Researcher: A binder for this DUF4160 domain-containing protein from Lactobacillus has to cover a mixed surface: a helix carrying greasy, aromatic and charged side chains, beside a strand with backbone groups available for hydrogen bonding. We start from a helical minibinder of 88 residues.

The target sequence is MPKLFMIGAFAIYFWSNESGEPVHVHVAPKRPSSHSVKFWITQDGQVVLANNNLHLSQHEINFLSRYISLQTKYICEKWKEQFGELTFYC

The starting binder is SSSASEERNELMTFFFEVLWSLAKEGVPPDQLAPALARAFREYERERGVASRLVRKFIRALERQGGFESIDDAIDFFIAFMAAEAEDD

How do they meet?

Modeller: All structures and outcomes here are computed, and none comes from an assay. The binder's first helix lays Met12, Phe16 and Trp20 along the target helix, around target Leu70, Tyr67 and Phe63, while binder Glu17 reaches the end of the strand. From the binder's fourth helix, Asp71 and Asp75 form salt bridges with target Arg66.

Researcher: Should binder Met12 to Leu be considered a gain-of-binding mutation?

Modeller: Yes, it is predicted to gain binding and becomes the current lead. Methionine rests only against target Leu70, whereas leucine also reaches target Tyr67 and Gln71. Its branched, less flexible side chain probably fills this patch more snugly.

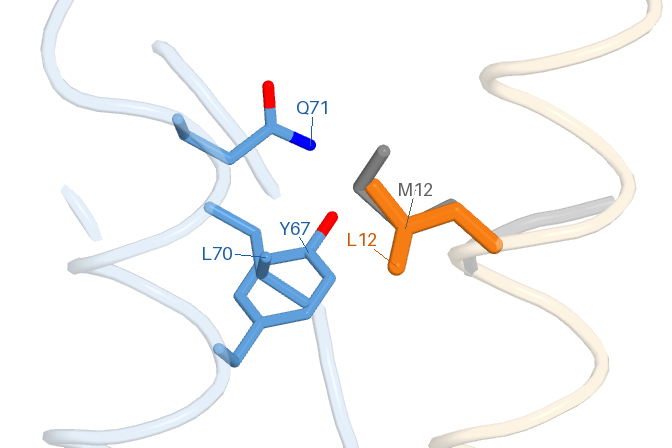
Met12 to Leu beside target Tyr67, Leu70 and Gln71, with the old side chain gray, the new one orange and target residues blue. The close-ups each come from a single predicted structure, whose polar contacts are dashed; only those that persist from model to model count as bonds in the text.

Researcher: How does Leu12 to Tyr compare with the current lead?

Modeller: It probably underperforms by a wide margin. Tyrosine keeps target Leu70 but loses Tyr67 and Gln71, and a new contact between binder Leu19 and target Phe63 does not compensate. The long, flat ring seems ill suited to the space leucine fills.

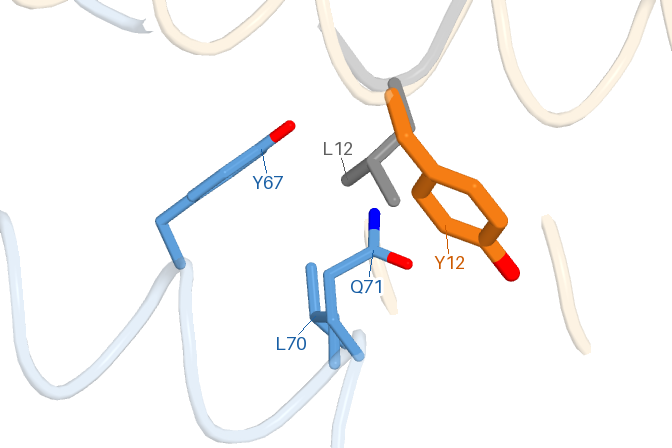
Leu12 to Tyr beside target Tyr67, Leu70 and Gln71.

Researcher: Is a design with Glu17 to Lys, Ile74 to Asp, Asp75 to Glu and Ile78 to Val a poorer binder?

Modeller: Yes, a far poorer one in prediction, with no reliable placement on the target. In the lead, Ile74 lies against target Arg66 and Glu17 hydrogen-bonds to the backbone of target Gly8. Charging the first or reversing the charge of the second could be costly, but these effects cannot be separated.

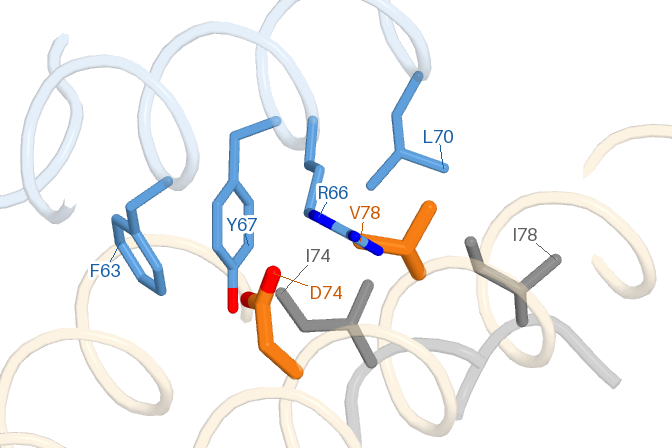
Ile74 to Asp and Ile78 to Val near target Phe63, Arg66, Tyr67 and Leu70.

Researcher: Do Leu12 to Ile, Trp20 to Leu, Lys24 to Arg and Ile78 to Trp improve affinity?

Modeller: No, predicted affinity falls sharply. Ile12 keeps leucine's partners, Trp78 still meets target Leu70, and position 24 makes no lasting contact. Leu20, however, retains only target Phe63, giving up Gly8, Phe10 and Glu60, and binder Asp71 loses its hydrogen bond to target Asn62. The smaller side chain at 20 is one plausible cause.

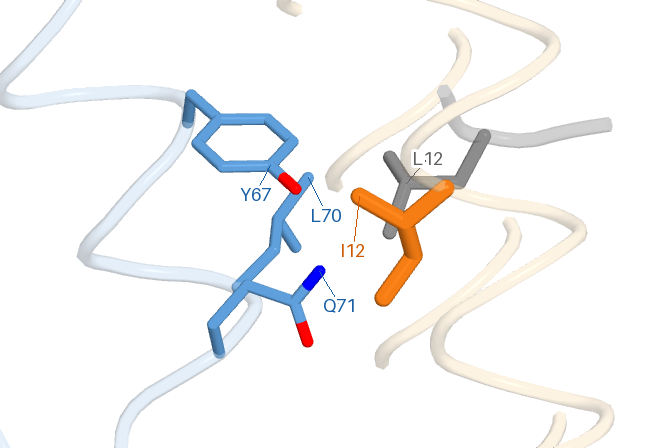
Leu12 to Ile beside target Tyr67, Leu70 and Gln71.

Researcher: Is there a binding gain from Phe16 to Leu, Trp20 to Phe, Asp75 to Val and Ile78 to Leu?

Modeller: No, the predicted loss is large, and the complex cannot be modelled with confidence. The lead's Phe16 spans target Ile7, Phe63, Arg66, Tyr67 and Leu70. This design shrinks both that ring and Trp20, and removes the Asp75 charge that pairs with target Arg66, so several supports may fail together.

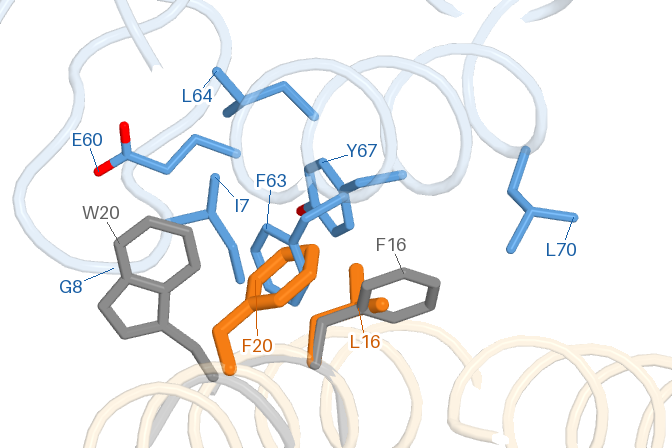
Phe16 to Leu and Trp20 to Phe, laid onto the earlier design's pose, near target Ile7, Phe63, Tyr67 and Leu70.

Researcher: How do Ser3 to Glu, Trp20 to Tyr, Gln31 to Asp and Ile78 to Val fare together?

Modeller: They probably match the current lead, which stays. Tyr20 loses target Glu60 but still covers Gly8, Phe10 and Phe63, and Val78 reaches target Leu70 as isoleucine does. Binder positions 3 and 31 have no stable partner on the target.

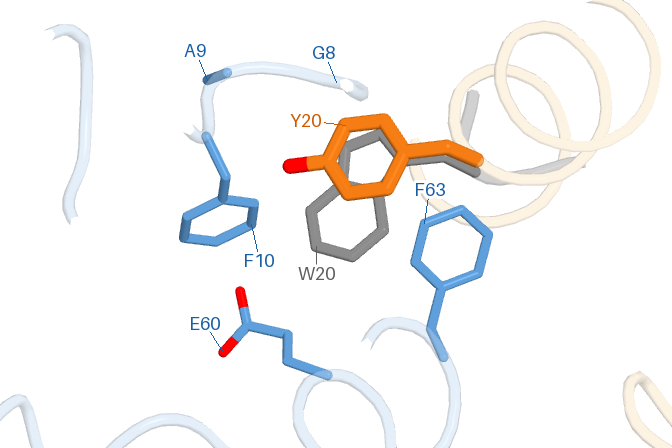
Trp20 to Tyr near target Gly8, Phe10, Glu60 and Phe63.

Researcher: Do Phe16 to Arg, Glu17 to Trp and Asp75 to Glu make a poorer binder?

Modeller: Yes, much poorer by prediction, with no dependable binding position. Arginine brings charge into the nonpolar patch that Phe16 covers, and tryptophan replaces the carboxylate that bonds to target Gly8. Either might be responsible, as might lengthening the acid that faces target Arg66.

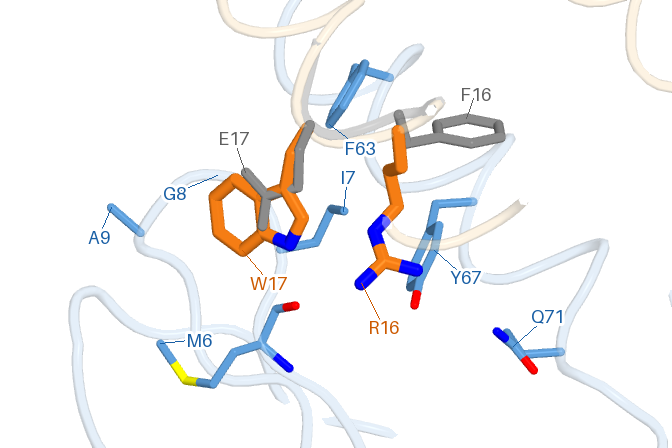
Phe16 to Arg and Glu17 to Trp, laid onto the earlier design's pose, near target Ile7, Gly8, Phe63 and Tyr67.

Researcher: Is Glu17 to Asn a gain-of-affinity mutation?

Modeller: Yes, predicted affinity improves, and it joins Leu12 in the current lead. Asparagine keeps the contact with target Ile7 and the backbone hydrogen bond to Gly8, and adds one to the backbone of target Met6. An amide can both donate and accept, which probably suits a strand edge better than a carboxylate. Binder Leu19 and Ile70 also reach target Phe63, while Phe16 leaves target Ile7.

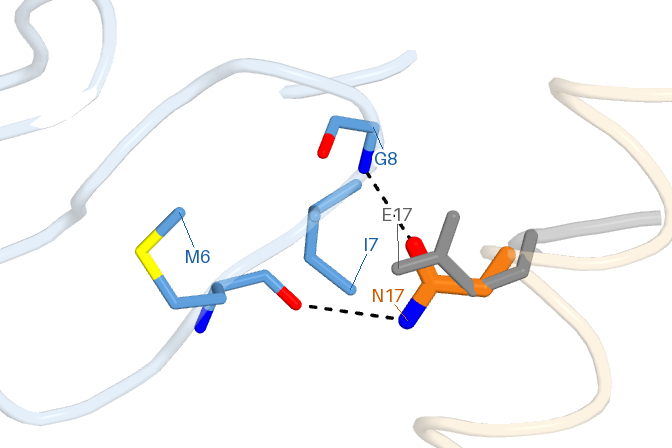
Glu17 to Asn beside target Met6, Ile7 and Gly8.

Researcher: Does Thr13 to Gly gain binding?

Modeller: No, it is predicted to be neutral, so threonine stays. The hydrogen bond to target Tyr67 disappears, and glycine only grazes that residue and target Ile7. Binder Phe16 regains target Ile7 while binder Ile70 loses target Phe63. The threonine bond apparently adds little, or the repacking offsets its loss.

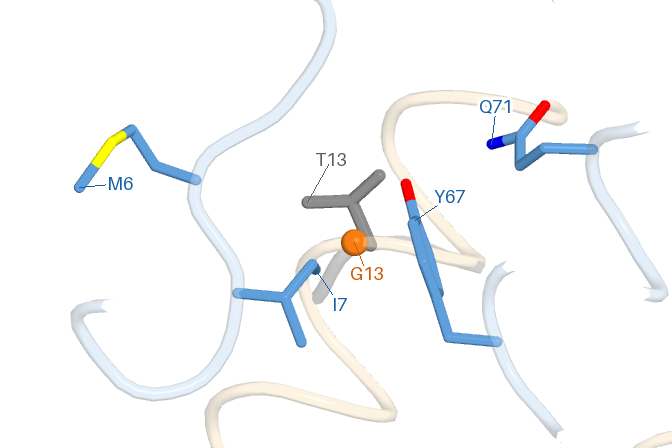
Thr13 to Gly near target Met6, Ile7, Tyr67 and Gln71.

Researcher: How do Leu12 to Lys, Phe16 to Ile and Asp71 to Asn compare with the lead?

Modeller: They probably fall far short, and no trustworthy complex emerges. Lysine puts a charge where leucine meets target Tyr67 and Leu70, isoleucine lacks the broad face of Phe16, and asparagine cannot form the salt bridge to target Arg66. Their shares of the loss are unknown.

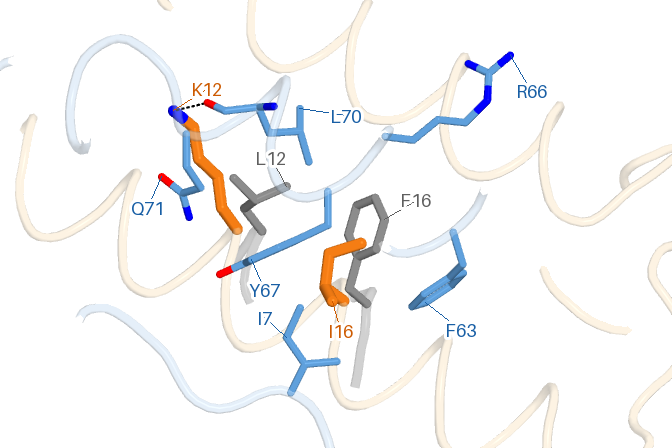
Phe16 to Ile and Leu12 to Lys near target Phe63, Tyr67, Leu70 and Gln71.

Researcher: Is a design with Asn17 to Thr, Asp71 to Ile and Ile74 to Trp a weaker binder?

Modeller: Yes, it is expected to be far weaker, and its position on the target is unresolved. Threonine lacks the amide that bonds to the target strand, and isoleucine cannot replace the polar links from Asp71 to target Asn62 and Arg66. Tryptophan may also crowd target Phe63 and Arg66, where Ile74 fits.

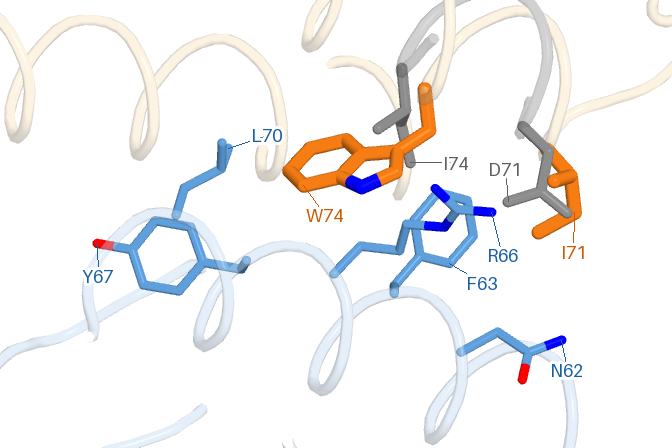
Ile74 to Trp and Asp71 to Ile near target Asn62, Phe63 and Arg66.

Researcher: Do Leu12 to Ile, Gln31 to Asp and Ile78 to Val raise affinity?

Modeller: Yes, modelled affinity rises, and all three enter the current lead. Ile12 holds target Tyr67 and Leu70 but loses Gln71, Val78 keeps target Leu70, and Asp31 has no steady partner. Binder Phe77 now meets target Leu70 too, which may help, though the contacts do not clearly explain the gain.

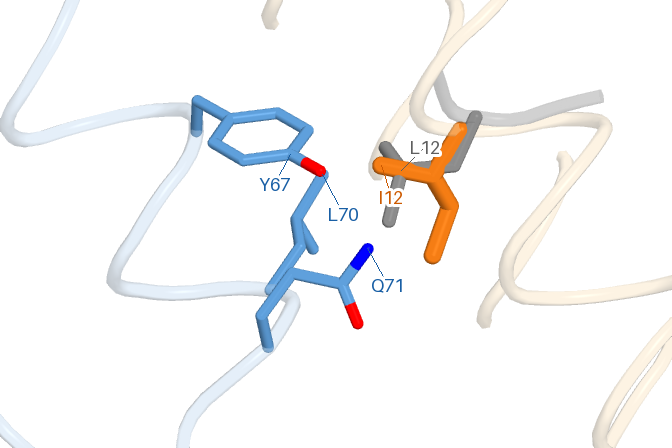
Leu12 to Ile beside target Tyr67, Leu70 and Gln71.

Researcher: Should Trp20 to Tyr, on its own, be considered a gain-of-binding mutation?

Modeller: No, computed binding is about the same, and the lead keeps tryptophan. Tyrosine gives up target Phe10 but holds Gly8 and Phe63, suggesting that a single ring is enough here.

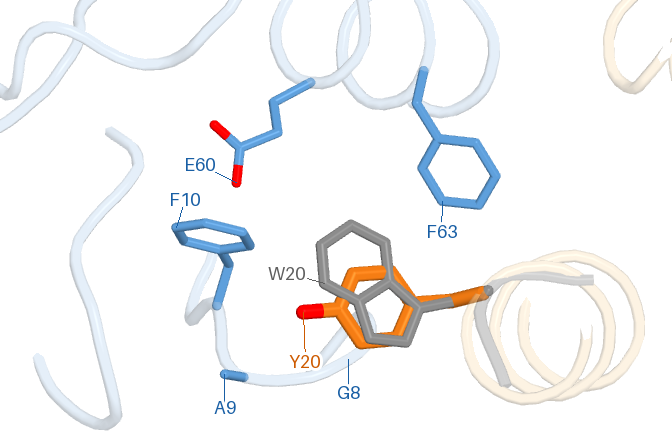
Trp20 to Tyr near target Gly8, Phe10 and Phe63.

Researcher: What is the effect of Phe16 to Trp, Leu19 to Trp and Asp75 to Trp?

Modeller: The design probably underperforms the lead badly, with no credible docked structure. Phe16 and Leu19 both lie against target Phe63, so enlarging them may overfill that space. The salt bridge from Asp75 to target Arg66 also becomes impossible.

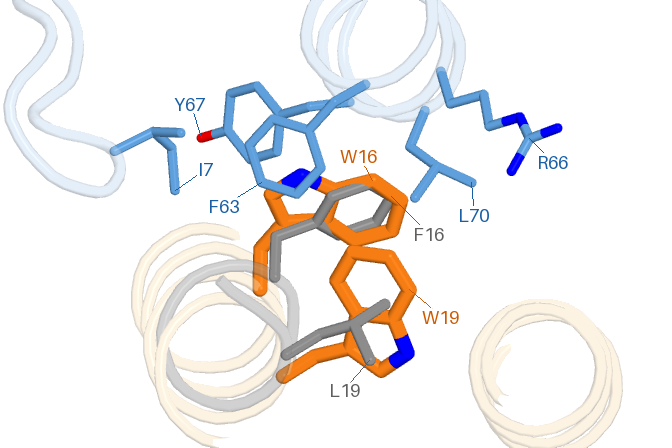
Phe16 to Trp and Leu19 to Trp near target Phe63, Arg66, Tyr67 and Leu70.

Researcher: Does Phe16 to Lys alone make a poorer binder?

Modeller: Yes, a much poorer one in prediction, without a convincing bound arrangement. This time the loss belongs to one position. Phenylalanine nestles among target Phe63, Arg66, Tyr67 and Leu70. Lysine probably fails because it lacks the ring's surface and would bury a positive charge near that arginine.

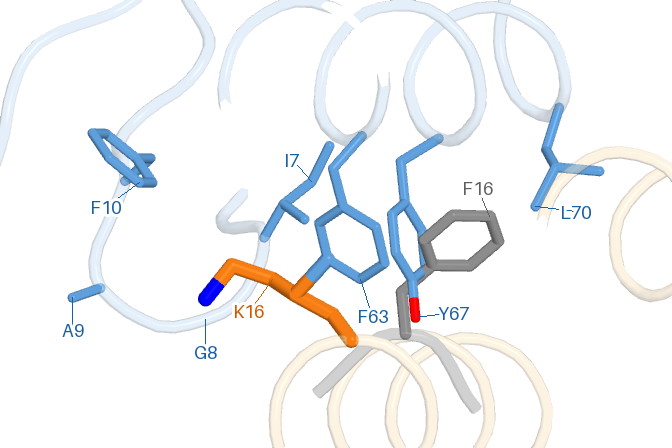
Phe16 to Lys near target Phe63, Tyr67 and Leu70.

Researcher: Do Asn9 to Arg, Trp20 to Tyr, Phe57 to Thr and Asp88 to Gln improve affinity?

Modeller: Yes, predicted affinity improves, making this the current lead. Asn9 only brushes target Gln71 and Tyr74, whereas Arg9 lies against that tyrosine and hydrogen-bonds through its backbone to Gln71. Tyr20 is neutral alone, and positions 57 and 88 make no lasting contact, so arginine is a plausible but unproven source. Elsewhere, binder Asp71 trades its salt bridge with target Arg66 for a hydrogen bond to target His59, and Asn17 loses its bond to target Met6.

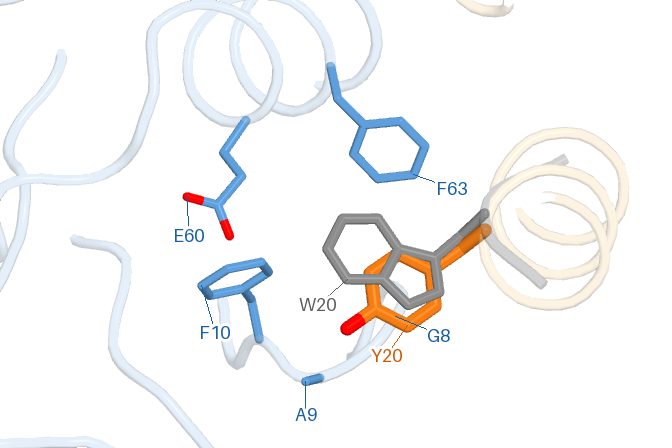
Trp20 to Tyr near target Gly8, Phe10 and Phe63.

Researcher: Is binding gained with Arg9 to Lys, Phe16 to Tyr, Tyr20 to Leu and Val78 to Ile?

Modeller: No, it is predicted to lose binding. Lys9 and Ile78 preserve the existing contacts. Tyr16 hydrogen-bonds to the backbone of target Tyr67 but leaves Ile7 and Arg66, and Leu20 swaps target Gly8 for Ile7. Binder Asp71 loses target His59 and Asn62, while binder Ser5 and Glu6 bond to target Glu77 and Tyr74. The binder seems to shift, gaining less than it gives up.

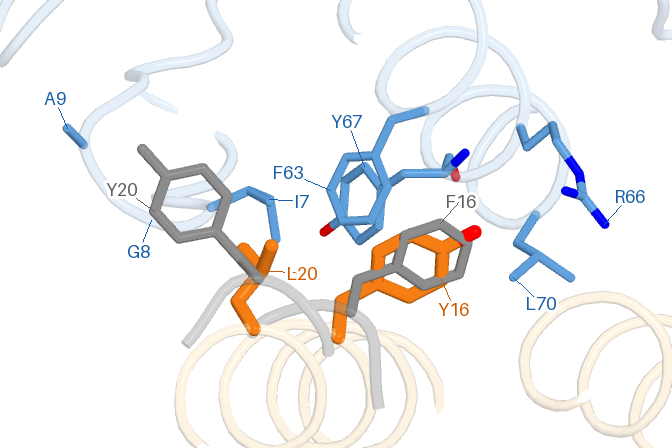
Phe16 to Tyr and Tyr20 to Leu near target Ile7, Gly8, Phe63, Arg66 and Tyr67.

Researcher: How does Phe77 to Met compare with the current lead?

Modeller: It probably matches it, so phenylalanine stays. Met77 hardly reaches target Leu70, but binder Met81 now makes that contact and may compensate.

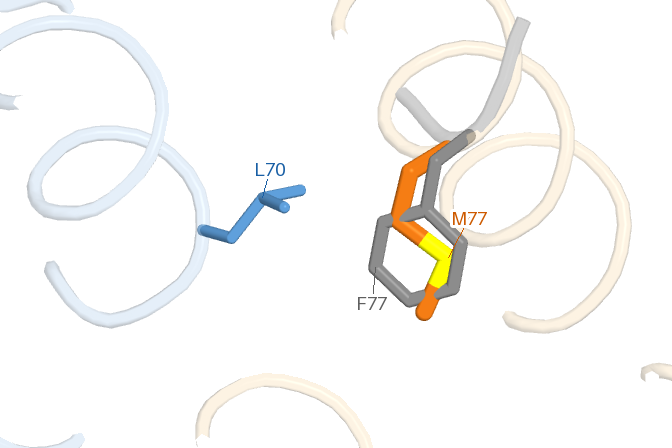
Phe77 to Met beside target Leu70.

Researcher: Which design comes out best?

Modeller: The one carrying Arg9, Ile12, Asn17, Tyr20, Asp31, Thr57, Val78 and Gln88. It is predicted to bind far better than the start, with a confidently modelled interface.

Its sequence is SSSASEERRELITFFFNVLYSLAKEGVPPDDLAPALARAFREYERERGVASRLVRKTIRALERQGGFESIDDAIDFFVAFMAAEAEDQ

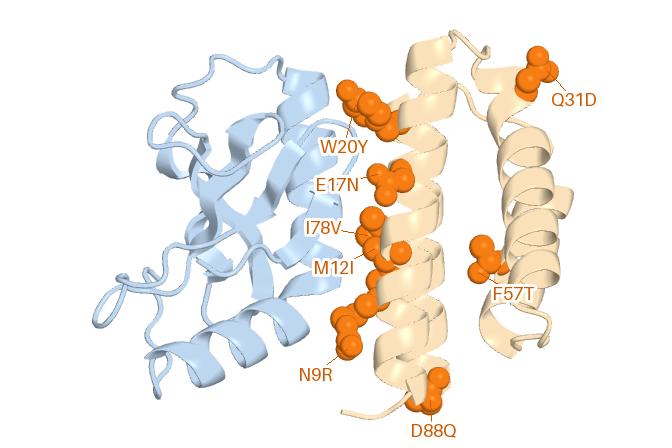
The final complex, with the target pale blue, the binder pale orange and side chains that differ from the start as orange spheres.

Researcher: What does this target want from a binder?

Modeller: The predictions favor a nonpolar core centred on binder Phe16, among target Ile7, Phe63, Arg66, Tyr67 and Leu70. Every design replacing it does worse, though only lysine is tested alone. Beside it, they favor leucine or isoleucine at binder position 12, and tyrosine or tryptophan at 20, over target Gly8 and Phe63. Binder Ile74 and Val78 complete the core with compact side chains, while positions 13 and 77 tolerate the changes tried.

Around the rim, they favor asparagine at binder position 17 for the target backbone. With less direct evidence, they favor Arg9 against target Tyr74, Asp71 facing target His59 and Asn62, and Asp75 paired with target Arg66. They argue against tyrosine at 12 and lysine at 16. More tentatively, they argue against other charges in the core, leucine at 20, crowding with tryptophans, and removing the acids that face the target helix.